# Designing a nanobody against a TNase-like protein from Zixibacteria

The target is a TNase-like domain-containing protein from a candidate division Zixibacteria bacterium, possibly just one domain of it: MEKTFENVALVLDAQTFVADTDYGVIRLDKVMRPEHYNLDDGKLKRKLCKLIEGRKVEVNTIDTDRIGRRIAHVTVDGMSVNEIMRREIIRLYGCDNQKVIDN

The starting binder is a 117-residue nanobody: EVQLVESGGGLVQPGGSLRLSCVGSGRTSDILLTGWYRQAPGQEPEFLARILSDGRTGYADSVKGRFTISRDLAKSTVYLQMDYLKPEDTAVYYCNAHVDGISDSAWGQGTQVTVSS

Here is the predicted structure of the unmutated complex.
């Protein structure tokens, strides 16, 4: 596991963003992929943008996927971004986000 | 959907240069990020460079100063200029694009670069 502080350059989707400090792609651990559940990704992406885009975040990298993307627990202002996004998915769609735990 | 095709690989001597091309087709105006990766046999894929939709670039430390990513929007093409090539740059080079509204990224088929005397 590796903790870093990253400047968020761009949010790509509801669970994925690009940092400006190491330039890599970072994926939020345990946040379900909207595509698997036919979710409206636009609202979730906008929520993540409001939370982290253009901000400095703490990234705790817990894994790396097959293509080198970092899988991480992300914190901003002491708040878990992963948990906020999981709660938002449940609030909007009533979905059990535990179904898509595998990377 | 977006489809990507790499080209420009080949055999080059140490110290030489190559320019790779990644030509996109389909929904190319929705691309948020295009990146270059490489993989040598028996090794994990390595990030090299990326360019965002607004033109900002980023490079892995291993290639900074030797590789340059650029684009030609009219041709829907992203380039990787590789200078001062070394034998350790030998690999299959892939381009990858992240498209707005699609969770999975698009990958090209790869192009082989071999640096040898």

Residues are numbered sequentially along each chain, without antibody numbering conventions. All structures and outcomes here come from computational prediction of the interface, and none is measured.

The site centers on the target's strand residues A9, L10, L12, D13, V18 and Y23, with loop residues D22, R33 and I67 and helix residue K45 around them. At the start, binder L32, L33, L52 and H98 cover the target's L10, L12 and V18, while binder F47 and R50 meet target Y23. Binder D100 and D104 form salt bridges with target K45 and R33. Each candidate edits the binder and is compared with the baseline, the best design so far.

1. The first candidate is H98L+D100W, and it is predicted to bind far more loosely than the baseline. These CDR3 edits replace a ring resting on target L12 and an acid paired with target K45. The candidate cannot be placed reliably, so its new contacts are unknown. Losing the salt bridge is a plausible cost, since tryptophan has no charge to offer lysine.

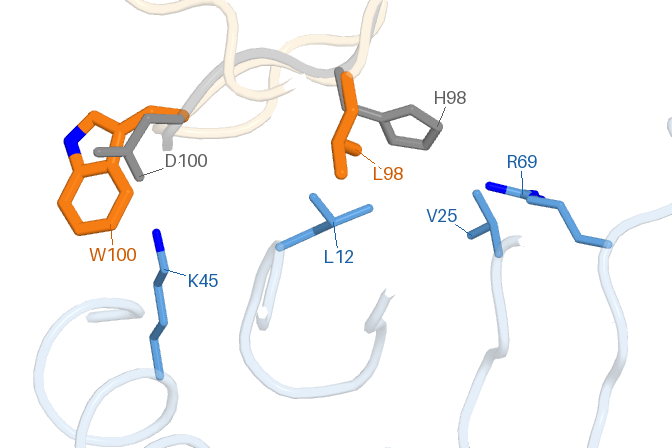
H98L+D100W laid onto the baseline pose near target L12 and K45, with old side chains gray, new ones orange and target residues blue. Here and below, any dashes link polar atoms that lie close in one sampled model; the text follows the consensus of the predictions, so the two can differ.

2. Versus the baseline, Y59M+H98V is predicted to bind much worse. Y59 in CDR2 only grazes target Y23, while H98 lies against target L12. Again no dependable pose emerges. Both small aliphatic replacements at 98 appear in poor candidates, hinting that hydrophobicity alone is not enough there, though neither is tested alone.

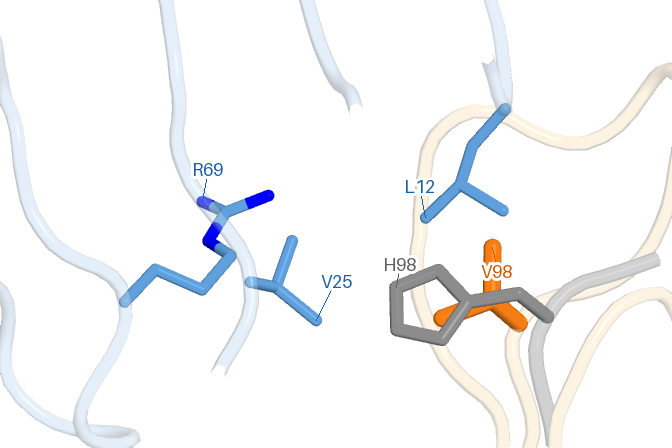
H98V near target L12, V25 and R69.

3. Y59F+S103T produces about the same predicted binding as the baseline. Position 59 still just brushes target Y23, so its hydroxyl seems dispensable in this pose. In CDR3, threonine touches target R33 where serine touched target E35, trading one modest contact for another. The baseline stays.

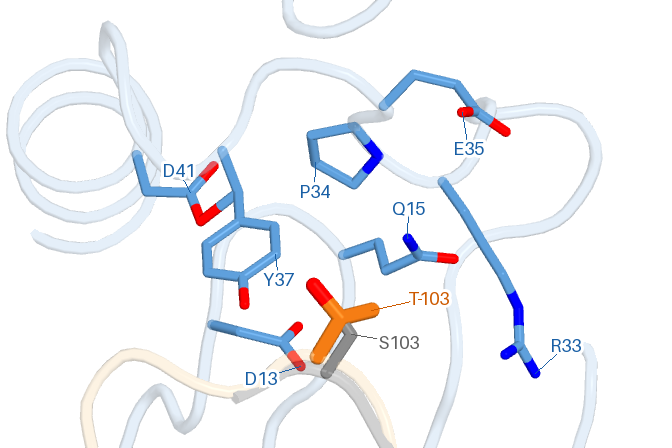
S103T near target R33 and E35.

4. R50K+L52P is predicted to leave a far poorer binder. In the baseline's CDR2, R50 hydrogen-bonds to the backbone of target A19 and lies along target Y23, and L52 covers target L10. The candidate has no trustworthy pose. Lysine offers fewer hydrogen-bond donors than arginine and proline constrains the backbone, so either could be responsible.

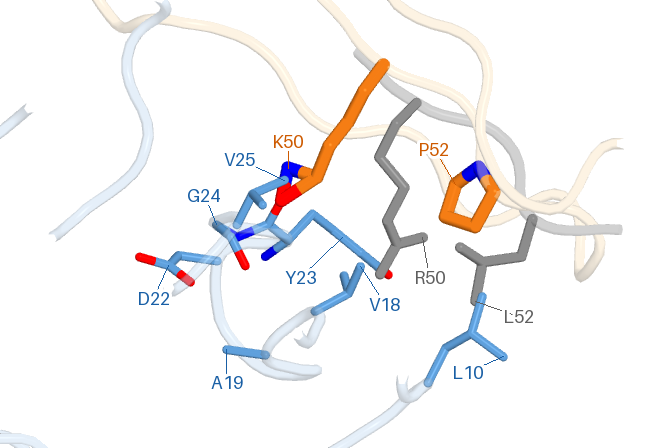
R50K+L52P near target L10, A19 and Y23.

5. The model suggests that L52F+S103L leaves affinity much lower than before. The original residues touch target L10 and E35, respectively, and the new ones cannot be placed with confidence. Phenylalanine may crowd the space by L10, or leucine may suit the charged surroundings of 103 poorly.

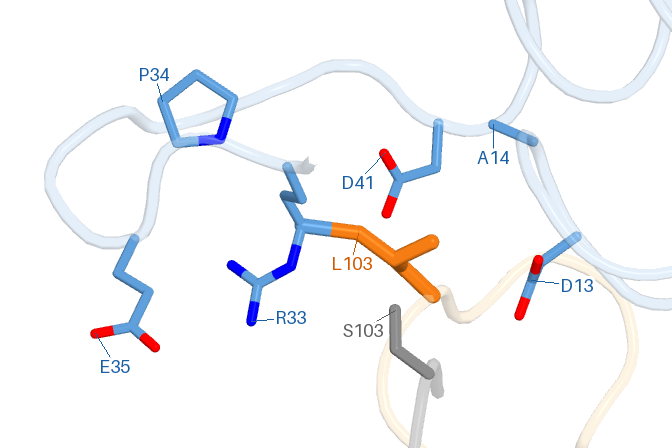
S103L near target D13, R33 and E35.

6. Next comes L52P+G58L, expected to be a far looser binder. It replaces the leucine on target L10 and adds bulk at a CDR2 glycine that skims target Y23. No reliable pose results. Proline could distort the loop, and leucine may not fit where there was no side chain.

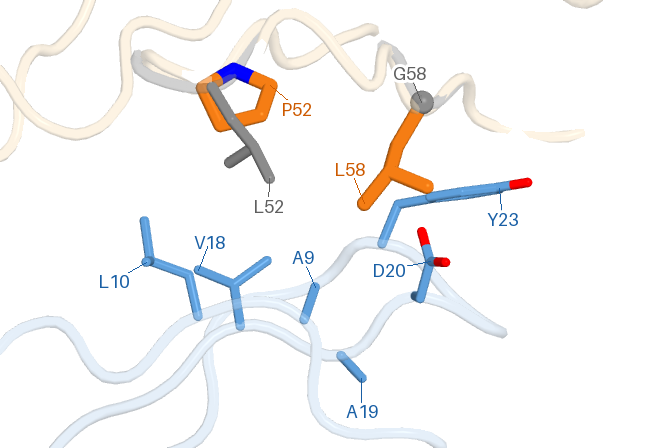
L52P+G58L laid onto the baseline pose near target L10, V18 and Y23.

7. Versus the baseline, S103D+S105Y is predicted to bind better. D103 exchanges serine's contact with target E35 for a salt bridge to target R33, although it also approaches the like-charged target D13. S105 had no consistent partner, whereas Y105 hydrogen-bonds to target Y23 and rests against target I67. The binder's framework Y37 engages those same two residues, while its L33 leaves target V18. The new contacts plausibly outweigh the repulsion, and both edits enter the baseline.

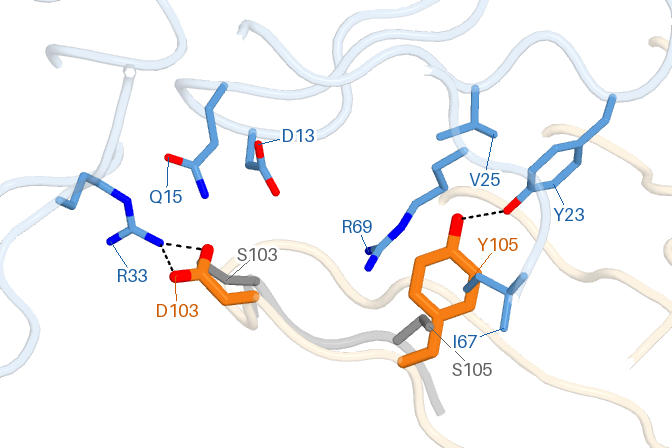
S103D+S105Y near target D13, Y23, R33 and I67.

8. R50Y+Y59A produces much looser predicted binding. In this baseline, R50 hydrogen-bonds to the backbone of target A19, T21, D22 and Y23. Tyrosine gives up that whole network for a contact with target V18, and position 59 remains peripheral. Binder Y37 also loses its bond to target Y23. CDR3 gains some contacts, but apparently too little to compensate.

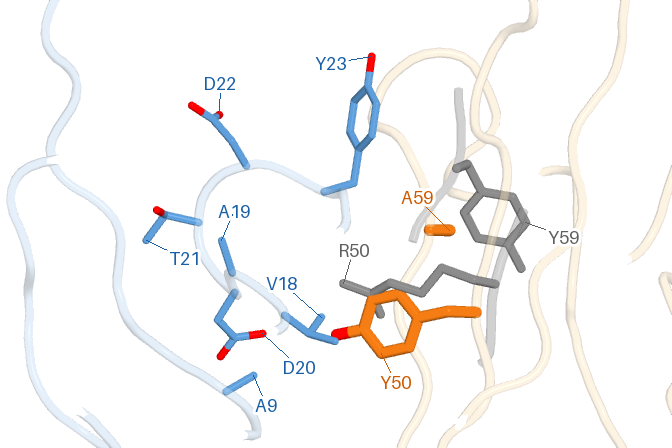
R50Y+Y59A near target V18, A19, D22 and Y23.

9. Against the baseline, G58L+Y105N is predicted to give a far poorer binder. G58 sits at the edge of target D22, and Y105 engages target Y23 and I67. The pose becomes uncertain. Asparagine probably cannot match tyrosine's reach and surface, but G58L is again a suspect.

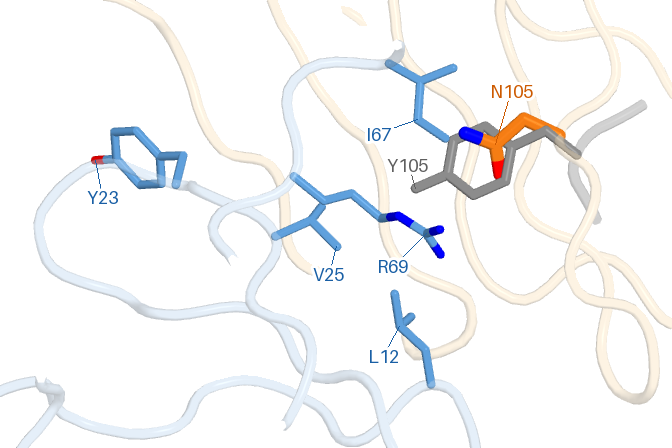
Y105N near target Y23 and I67.

10. The model suggests that R50Y+D100W lowers affinity sharply. The edits remove the arginine that bonds to the target backbone and the acid that pairs with target K45. With no credible pose, we cannot tell whether either aromatic ring offers anything in return.

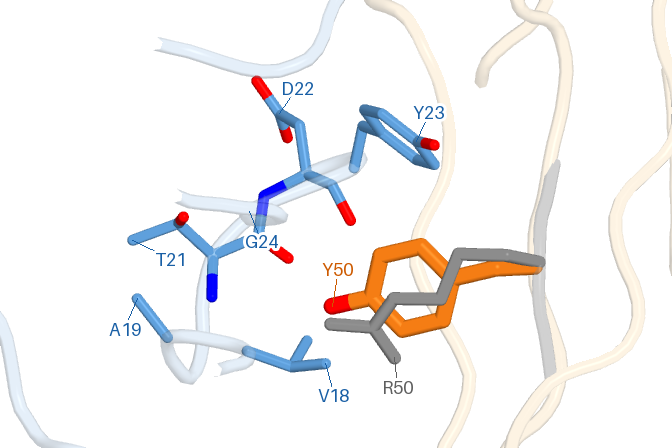
R50Y laid onto the baseline pose near target A19, T21, D22 and Y23.

11. We turn to S53D+H98Y, predicted to be a much looser binder than the baseline. Y98 keeps histidine's contact with target L12 and adds packing and a hydrogen bond with target D13. In CDR2, D53 loses serine's faint contact with target L10. Elsewhere, binder Y37 loses its bonds to target Y23 and I67, and R50 its bond to target D22. A local gain can accompany a larger loss, though which edit causes it is unclear.

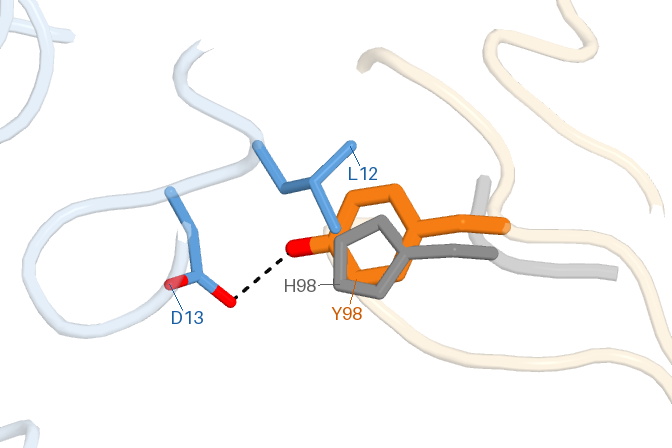
H98Y near target L12 and D13.

12. Versus the baseline, R50N+D103Y is predicted to bind better. The shorter N50 retains only arginine's interactions with target Y23, both the packing and the backbone bond. Y103 gives up the salt bridge and lies against target D13 and R33, which probably relieves the repulsion between acids. The pose shifts: binder P45, F47 and L52 gain contacts with target R66, G24 and Y23, respectively, while binder Y37 loses its hydrogen bonds and F47 leaves Y23. The benefit may belong to this arrangement as a whole. Both edits are kept.

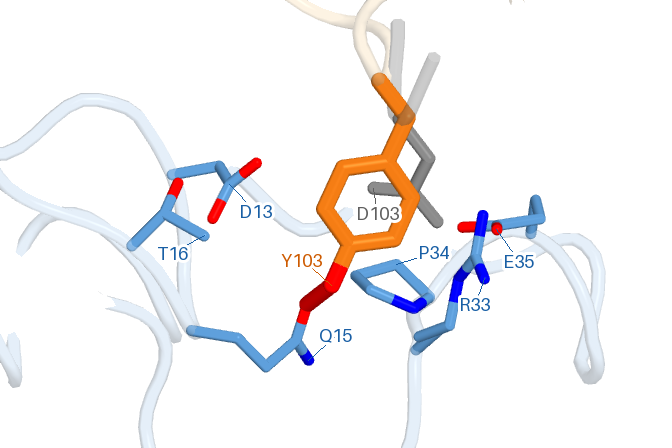
D103Y near target D13 and R33.

13. T57F+H98W produces tighter predicted binding than the baseline. H98 had been touching target L12 and hydrogen-bonding to target D13. W98 spreads across both and bonds to the L12 backbone, as suits a broad ring with an NH donor. In CDR2, F57 only grazes target Y23, as threonine did. Binder R56 gains packing with target A9, and L33 leaves target L12. Tryptophan is the likelier contributor, but it is not isolated. Both edits are carried forward.

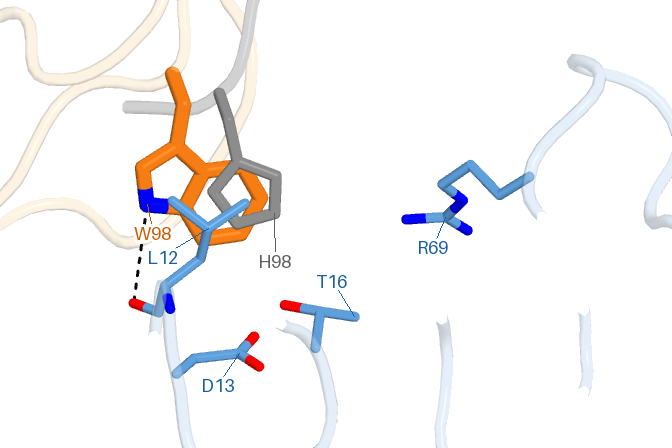
H98W near target L12 and D13.

14. N50K+Y59F is predicted to leave a poorer binder. K50 preserves asparagine's interactions with target Y23, but F59 loses the backbone-to-backbone bond that Y59 now makes with target D22. Contacts with target G24, L10 and D13 also slip, while others form. Y59F appeared harmless in candidate 3, so either lysine is the problem or the shifted pose is more sensitive at 59.

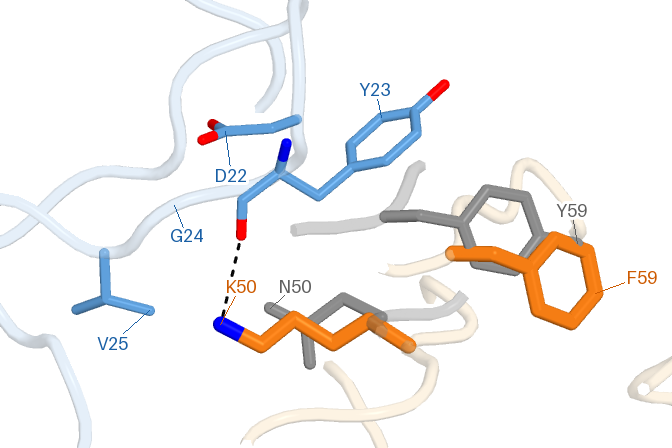
N50K+Y59F near target D22, Y23 and G24.

15. The model suggests that N50D+D100R leaves affinity far lower. D50 still touches target Y23 but loses the backbone hydrogen bond, plausibly because aspartate lacks asparagine's donor group. R100 reverses the charge that paired with target K45 and finds no lasting partner. A few new nonpolar contacts evidently do not repay these losses.

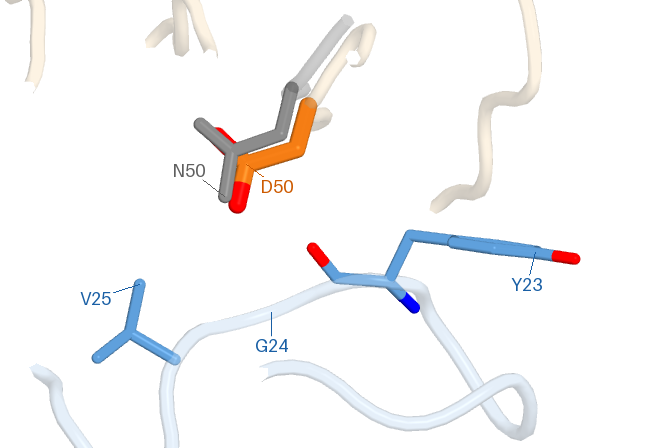
N50D near target Y23, G24 and V25.

16. Here the edits are L32V+G58S, and the result is a much looser binder in the model. Position 32 in CDR1 is marginal before and after. S58 goes beyond glycine's glancing contact, touching target D22 and Y23 and bonding to the D22 backbone. However, binder P45, F47 and R56 lose packing with target I67, G24 and A9, respectively. Even a small side chain at 58 may displace the binder, although L32V could contribute.

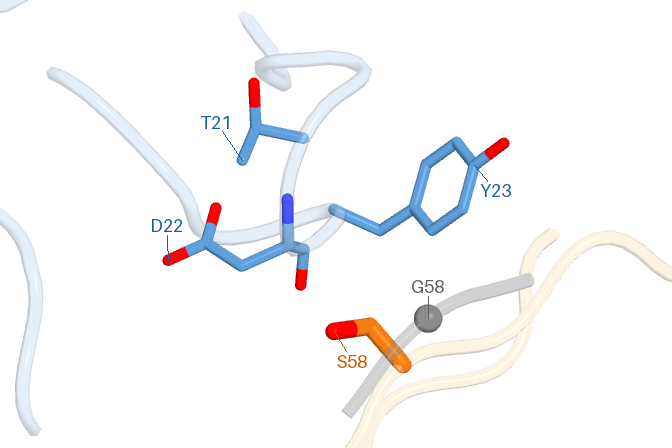
G58S near target T21, D22 and Y23.

The best design is candidate 13, which carries R50N+T57F+H98W+S103Y+S105Y. It has a confidently modelled interface and is predicted to bind far better than the starting nanobody: EVQLVESGGGLVQPGGSLRLSCVGSGRTSDILLTGWYRQAPGQEPEFLANILSDGRFGYADSVKGRFTISRDLAKSTVYLQMDYLKPEDTAVYYCNAWVDGIYDYAWGQGTQVTVSS

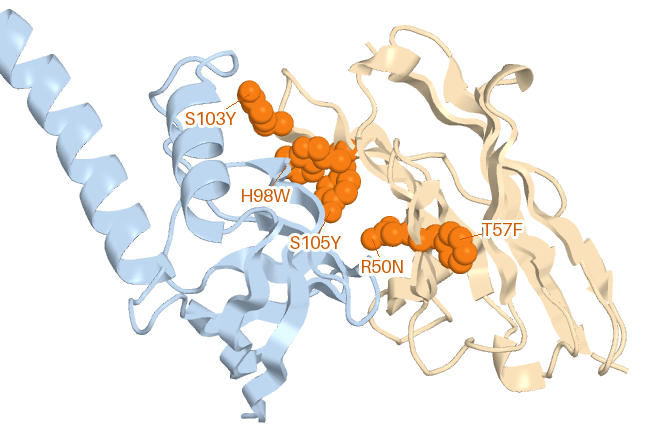
The final complex, with the target pale blue, the binder pale orange and side chains that differ from the start as orange spheres.

What does this target want? The predictions favor broad aromatic side chains in CDR3: tryptophan at 98 over target L12 and D13, and tyrosine at 103, which finally lies against target D13, L39, D40 and K45. They also favor keeping an acid at 100 to pair with target K45. Y105 and F57 arrive in improved candidates, but neither is a main contact in the final pose.

On the CDR2 side, the predictions favor asparagine at 50 bonding to the backbone of target Y23, leucine at 52 covering target L10 and Y23, and glycine at 58. Binder R56 and Y59 bond to the backbone of target A9 and D22. Binder L33, P45 and F47 complete the interface with nonpolar side chains against target V18, I67 and D22/G24, respectively.

The predictions disfavor removing the acid at 100, replacing L52 with proline or phenylalanine, adding a side chain at 58, and placing lysine, tyrosine or aspartate at 50. Leucine, valine and tyrosine at 98 also appear only in poor candidates. Because every candidate carries two edits, these single-position preferences remain inferences.